User: What is this antibody Fv aimed at, and how does it sit?
Target sequence: MVIKDHKFEPSEIHVHANKRIELIIENLDDSVEEFESRDLKREKIIPAHSTVKIMLPPLKQGSYKFFGEFNEETAQGVIIVE
Starting design: VH: DVQLQESGPSLVKPSQTLSLTCSVTGDSVTSDIWSWIRKFPGNRLEYMGYVSYSGSTEYNPSLKSRISITRDTSKNQYYLDLNSVTTEDTATYYCANDEMDYWGQGTLVTVSA VL: DIVLTQSPATLSVTPGNSVSLSCRASQSVQDDLHWYQQKSHESPRLLIKYADELESGIPSRFRGRGRGTRFRLSINSVETEDFGMYFCQQRFDLPDTFGGGTKLEIK

Expert: The target is a cupredoxin-like domain protein from Rickettsieae. All structures and binding effects here come from computation, not measurement. Numbering runs sequentially along each chain.

The Fv covers strands and loops rich in lysine and arginine. Heavy CDR-H2 reaches target Lys19, Arg20, Glu22, Lys53 and Met55, while CDR-H3 pairs with target Arg20. The light chain meets target Lys41, Arg42, Lys44 and Pro57, and also touches Lys53 and Met55. This is our first working design.

User: What happens with heavy Ile33Phe and light Phe92Trp together?

Expert: Heavy Ile33 grazes target Met55, and light Phe92 lies against target Arg42, hydrogen-bonding to it through the backbone. Computed binding goes down sharply, and the mutant has no reliable placement. Both edits add bulk, so crowding is plausible, but neither can be singled out.

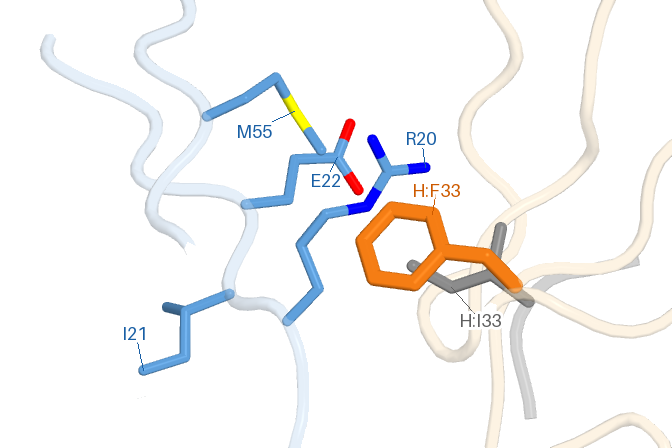
Heavy Ile33Phe near target Arg20, Glu22 and Met55, with the old side chain gray, the new one orange and target residues blue. Throughout, dashed lines are the polar contacts of just the one model drawn; a bond that most other predictions lack is treated as absent in the text.

User: And light Arg91Ser with light Leu94Ile?

Expert: In CDR-L3, Arg91 sits near the like charge of target Arg20, and Leu94 rests against target Lys53 and Met55. The pair sends computed binding far down, leaving the pose uncertain. Any relief from repulsion seems outweighed by shortening one side chain or reshaping the other.

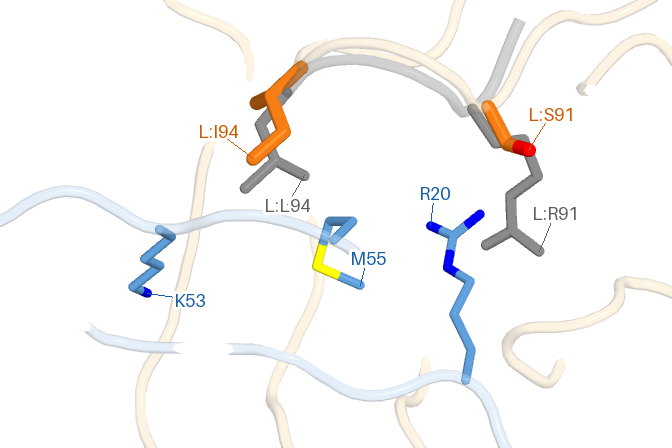
Light Arg91Ser and Leu94Ile with target Arg20, Lys53 and Met55.

User: What about light Leu94Val alone?

Expert: This shortens the leucine touching target Lys53 and Met55. Computed binding goes down, with no dependable pose. Valine probably lacks the reach to cover the methionine and the lysine's hydrocarbon stem.

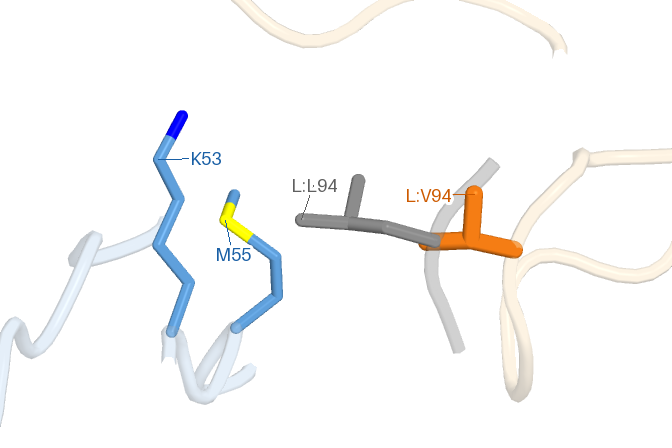
Light Leu94Val beside target Lys53 and Met55.

User: Suppose heavy Tyr53Asp accompanies light Leu94Val.

Expert: Besides the leucine's contacts, this involves heavy Tyr53, which leans on target Lys19 and hydrogen-bonds to the backbone of target Arg20. Computed binding goes down steeply, and no pose is trustworthy. The drop exceeds that of the valine alone, suggesting that a negative charge cannot replace the tyrosine's ring and reach.

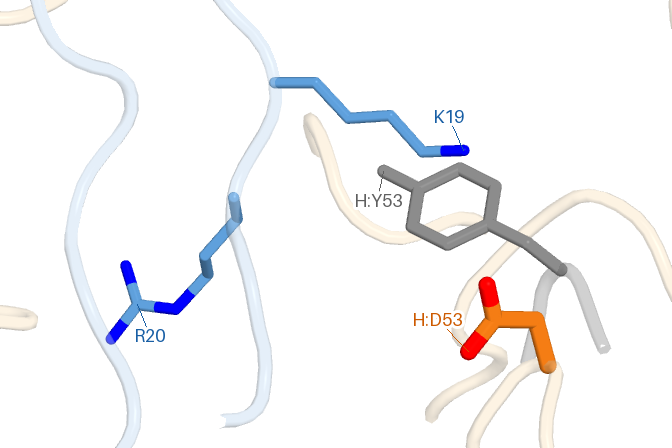
Heavy Tyr53Asp with target Lys19 and Arg20.

User: How does light Arg91Tyr fare?

Expert: It removes the positive charge near target Arg20. Computed binding goes down by a wide margin, and the Fv finds no clear position. The arginine's contacts don't explain this; it may support its loop.

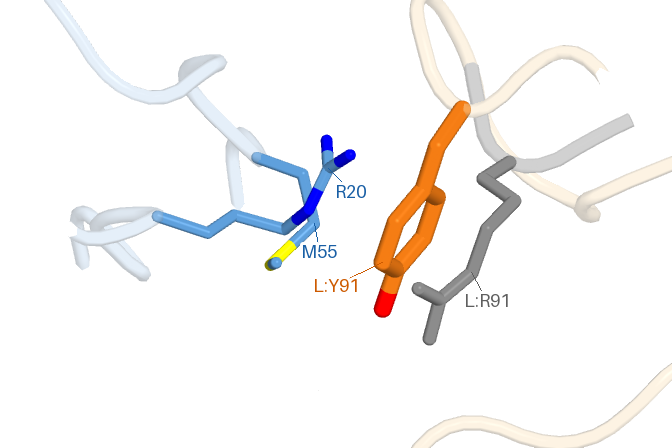
Light Arg91Tyr near target Arg20 and Met55.

User: What do heavy Asp98Leu and light Tyr50Glu do?

Expert: Heavy Asp98, in CDR-H3, lies against target Arg20 in a salt bridge. Light Tyr50, in CDR-L2, covers target Pro57. Together the edits take computed binding down, without a settled pose. Losing the charge pair, losing the ring against proline, or both could be responsible.

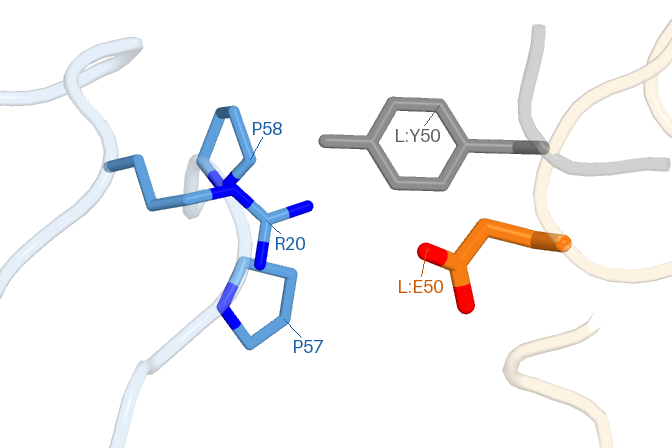
Light Tyr50Glu with target Arg20, Pro57 and Pro58.

User: And heavy Asp98Gly by itself?

Expert: The side chain that pairs with target Arg20 is removed entirely. Computed binding goes down. Glycine only brushes Arg20. Heavy Ile33 gains contact with target Arg20 and Met55, and heavy Ser56 replaces heavy Tyr50 in hydrogen-bonding to target Lys53. These adjustments apparently cannot repay the lost salt bridge.

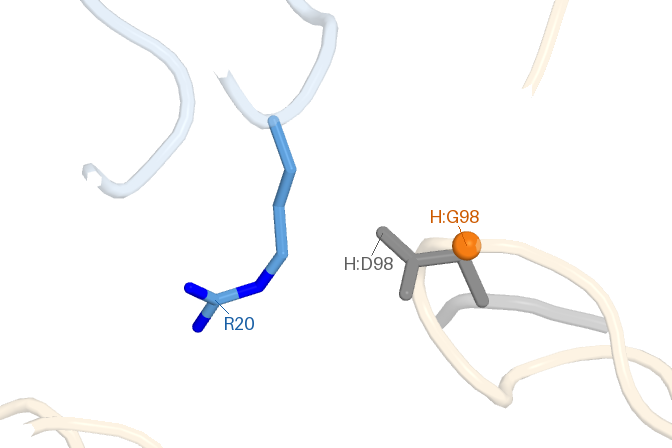
Heavy Asp98Gly beside target Arg20.

User: What about heavy Ser31Pro plus light Phe92His?

Expert: Heavy Ser31 makes a backbone hydrogen bond to target Lys19, while light Phe92 makes one to target Arg42 and rests against it. For this mutant, computed binding goes a long way down and the placement is unclear. Proline may distort CDR-H1, or histidine may offer Arg42 a poorer surface.

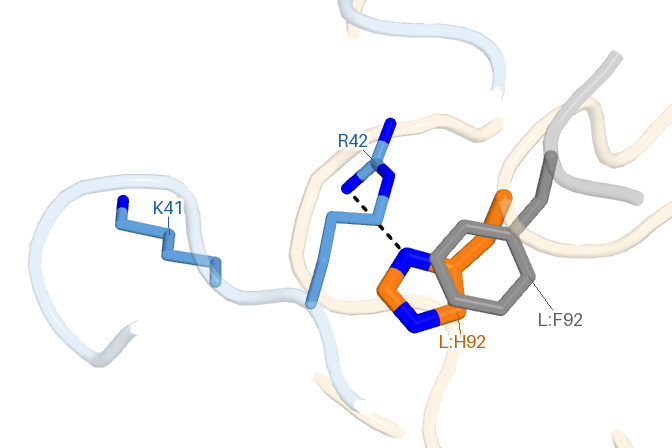
Light Phe92His with target Lys41 and Arg42.

User: How about heavy Ser56Phe?

Expert: This CDR-H2 serine only skims target Glu22. With phenylalanine, computed binding goes down heavily, and no convincing pose emerges. A large nonpolar ring may crowd the hydrogen bonds that heavy Tyr50 and Ser52 make to that glutamate.

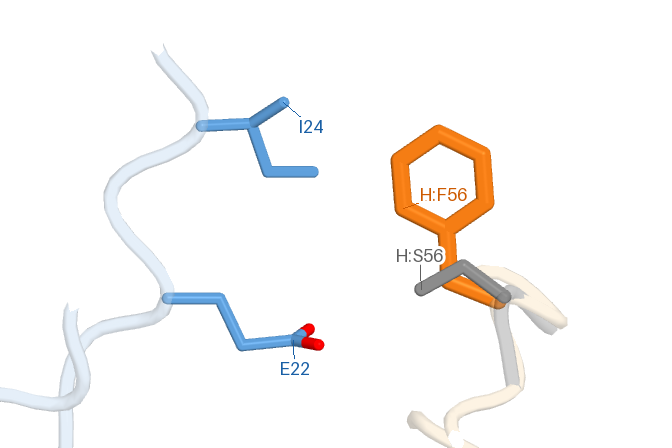
Heavy Ser56Phe, overlaid on the working design's pose, near target Glu22 and Ile24.

User: What does heavy Asp98Thr give?

Expert: A neutral polar residue replaces the acid paired with target Arg20, and computed binding goes down. Threonine hardly reaches Arg20, which pairs with heavy Glu99 instead. Heavy Ile33 gains target Met55, and the hydrogen bond to target Lys53 passes from heavy Tyr50 to Ser56, but light Leu94 loses both target residues. The acid seems to hold the interface best from position 98.

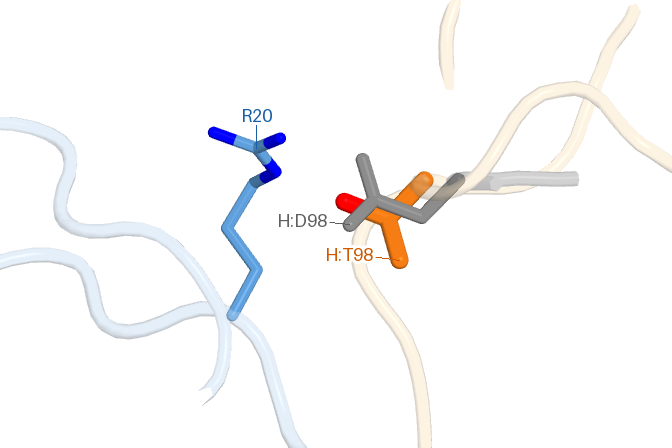
Heavy Asp98Thr beside target Arg20.

User: And light Asp32Phe?

Expert: This CDR-L1 aspartate has no consistent target contact. Computed binding goes down, and the pose becomes doubtful. No lost contact explains it, though negative charge may be useful near such a basic surface.

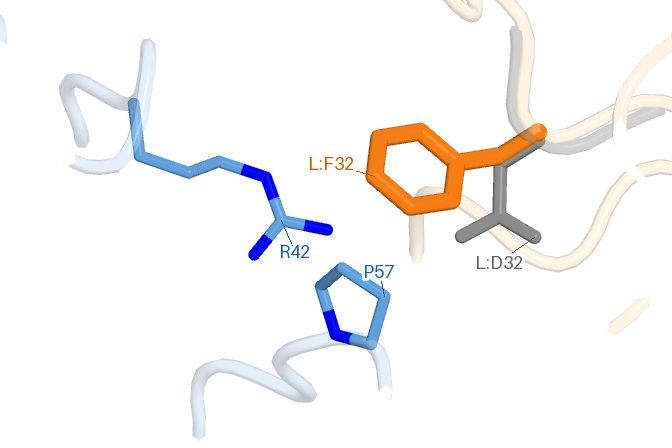
Light Asp32Phe, overlaid on the working design's pose, near target Arg42 and Pro57.

User: What happens with light Asp93Leu?

Expert: Asp93, in CDR-L3, forms a salt bridge with target Lys44. Swapping it brings computed binding down, with no secure placement. Leucine cannot pair with the lysine's charge, which is the likely cost.

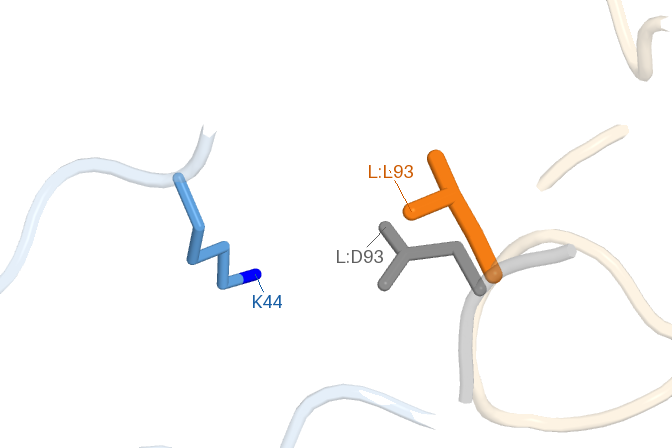
Light Asp93Leu beside target Lys44.

User: Consider heavy Tyr50Arg with heavy Tyr53Pro.

Expert: Heavy Tyr50 hydrogen-bonds to target Glu22 and Lys53 and lies against Glu22 and Met55. Heavy Tyr53 holds target Lys19 and the Arg20 backbone. Computed binding goes down drastically, and the pose is unresolved. Much of CDR-H2's contact surface is replaced at once, so the cost cannot be divided between the edits.

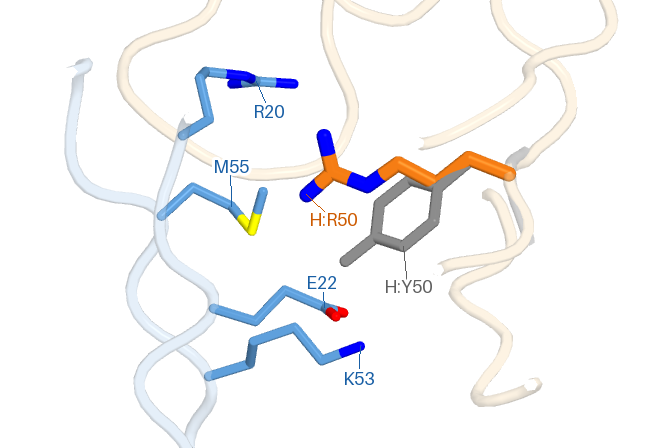
Heavy Tyr50Arg, overlaid on the working design's pose, among target Arg20, Glu22, Lys53 and Met55.

User: What about light Gln30Trp?

Expert: Gln30, in CDR-L1, touches target Lys41 and hydrogen-bonds to its backbone. Computed binding goes up sharply, and this mutant becomes the working design.

Tryptophan lies against both target Arg38 and Lys41. Light Asp31 now touches Lys41 and forms a salt bridge with it, and light Asp32 pairs with target Arg42. Light Phe92 loses its backbone hydrogen bond, and heavy Asp98 fits less closely against target Arg20 while keeping its salt bridge. Broad aromatic rings suit long cationic side chains, and this one probably also settles the loop so its acids find partners.

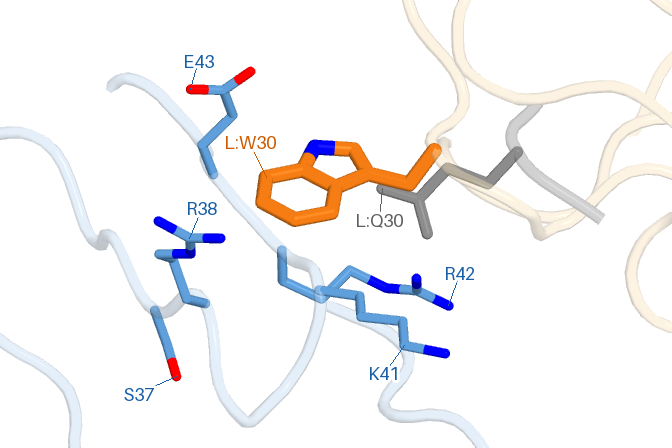
Light Gln30Trp with target Arg38, Lys41, Arg42 and Glu43.

User: From there, what does light Trp30Glu do?

Expert: It puts an acid in place of the ring spanning target Arg38 and Lys41. Computed binding goes down substantially. Glutamate touches Lys41 but not Arg38, and light Asp31 loses its hold on Lys41, although heavy Glu58 and Asp98 nestle closer to target Lys53 and Arg20, respectively. This position seems to need breadth more than opposite charge.

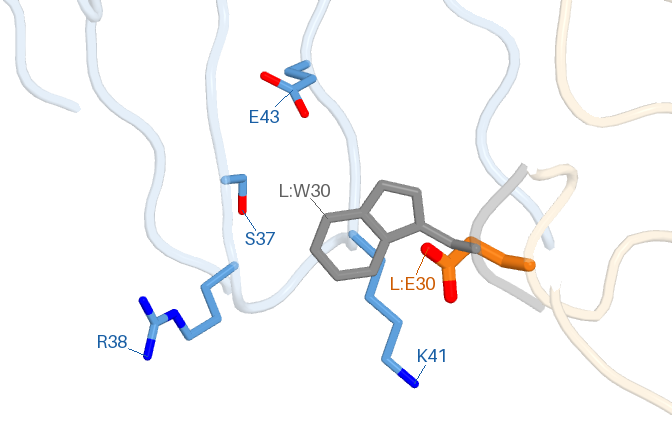
Light Trp30Glu with target Arg38, Lys41 and Glu43.

User: And light Arg91Phe on the working design?

Expert: Light Arg91 still sits near the like charge of target Arg20. With the ring there, computed binding goes far down and no stable placement appears. Tyrosine and serine, the latter alongside another edit, fared similarly, so the arginine may have a structural role its target contacts don't reveal.

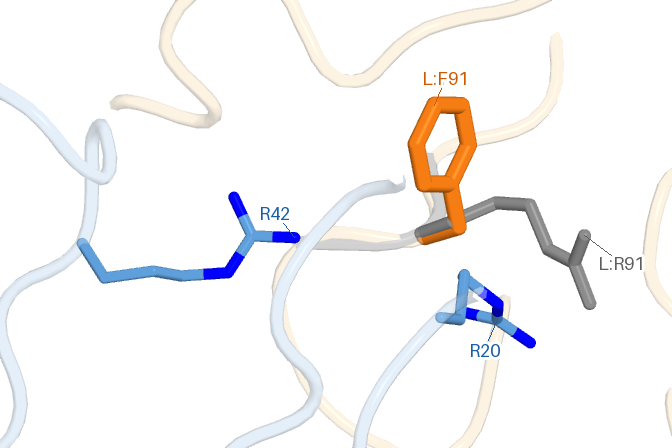
Light Arg91Phe, overlaid on the working design's pose, near target Arg20 and Arg42.

User: What about light Tyr50Phe with light Asp96Trp?

Expert: Light Tyr50 rests against target Pro57, while Asp96, in CDR-L3, has no lasting target contact. Computed binding goes up, and both edits join the working design.

Light Phe50 keeps the proline contact, and light Trp96 reaches target Arg20 and Met55. Heavy Ile33 and Asp98 close in on Arg20, and light Arg91 gains a backbone hydrogen bond to target Arg42. Tryptophan plausibly fills unused space, but neither edit appears alone, so the credit belongs to the pair.

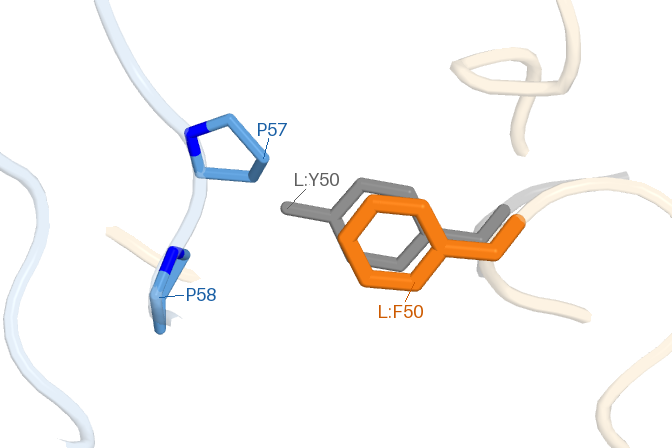
Light Tyr50Phe beside target Pro57 and Pro58.

User: How does heavy Tyr50Arg do alone?

Expert: It replaces the tyrosine linking target Glu22, Lys53 and Met55. Computed binding goes down severely, with no credible pose. Arginine could in principle pair with Glu22, but it probably loses the ring's fit and brings positive charge too near target Lys53 and Arg20.

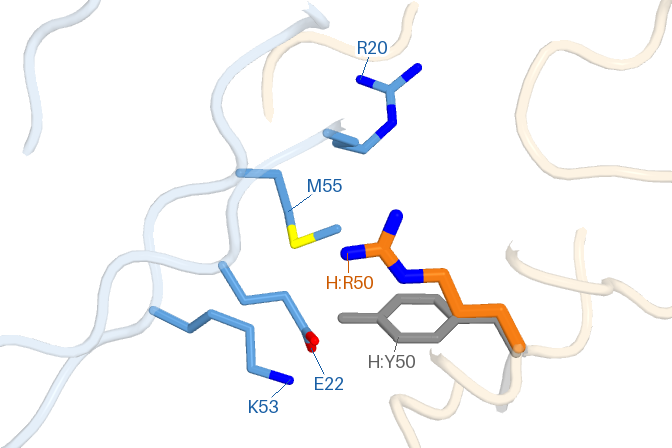
Heavy Tyr50Arg, overlaid on the working design's pose, with target Arg20, Glu22, Lys53 and Met55.

User: Which design comes out best overall?

Expert: The one carrying light Gln30Trp, Tyr50Phe and Asp96Trp. Its computed binding is far above the start's, and its predicted interface is confident.
Final design: VH: DVQLQESGPSLVKPSQTLSLTCSVTGDSVTSDIWSWIRKFPGNRLEYMGYVSYSGSTEYNPSLKSRISITRDTSKNQYYLDLNSVTTEDTATYYCANDEMDYWGQGTLVTVSA VL: DIVLTQSPATLSVTPGNSVSLSCRASQSVWDDLHWYQQKSHESPRLLIKFADELESGIPSRFRGRGRGTRFRLSINSVETEDFGMYFCQQRFDLPWTFGGGTKLEIK

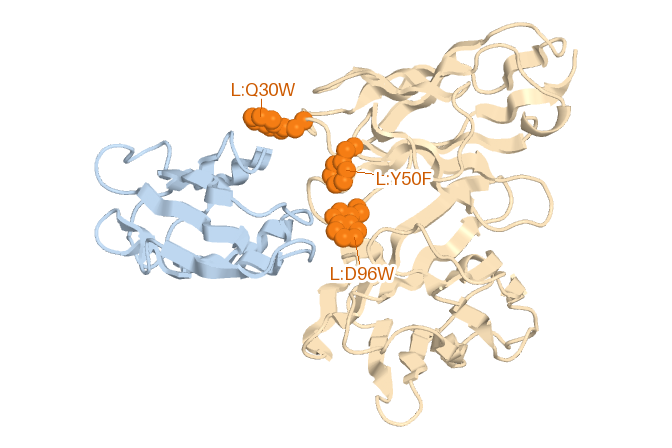
The whole final complex, with the target pale blue, the binder pale orange and side chains that differ from the start as orange spheres.

User: So what does this target want from a binder?

Expert: The predictions favor aromatic rings against its long basic side chains, with well-placed acids meeting their charges. The clearest case is light Trp30 across target Arg38 and Lys41. Light Trp96 against target Arg20 and Met55 and light Phe50 against target Pro57 are favored as a pair.

They also favor keeping heavy Tyr50 at target Glu22, Lys53 and Met55, heavy Tyr53 at target Lys19, and light Leu94 at target Met55. Light Phe92 covers target Arg42, though it changes only alongside other edits. Among the acids, heavy Asp98 serves target Arg20, light Asp93 serves target Lys44, and light Asp32 serves target Arg42. Light Asp31 and heavy Glu58 pair with target Lys41 and Lys53, respectively, but their importance is untested.

The predictions argue against neutralizing heavy Asp98 or light Asp32 or Asp93, putting a bulky ring at heavy 56, shortening light Leu94, or trading the contacting rings for charges. They also favor leaving light Arg91 in place, despite the like charge beside it.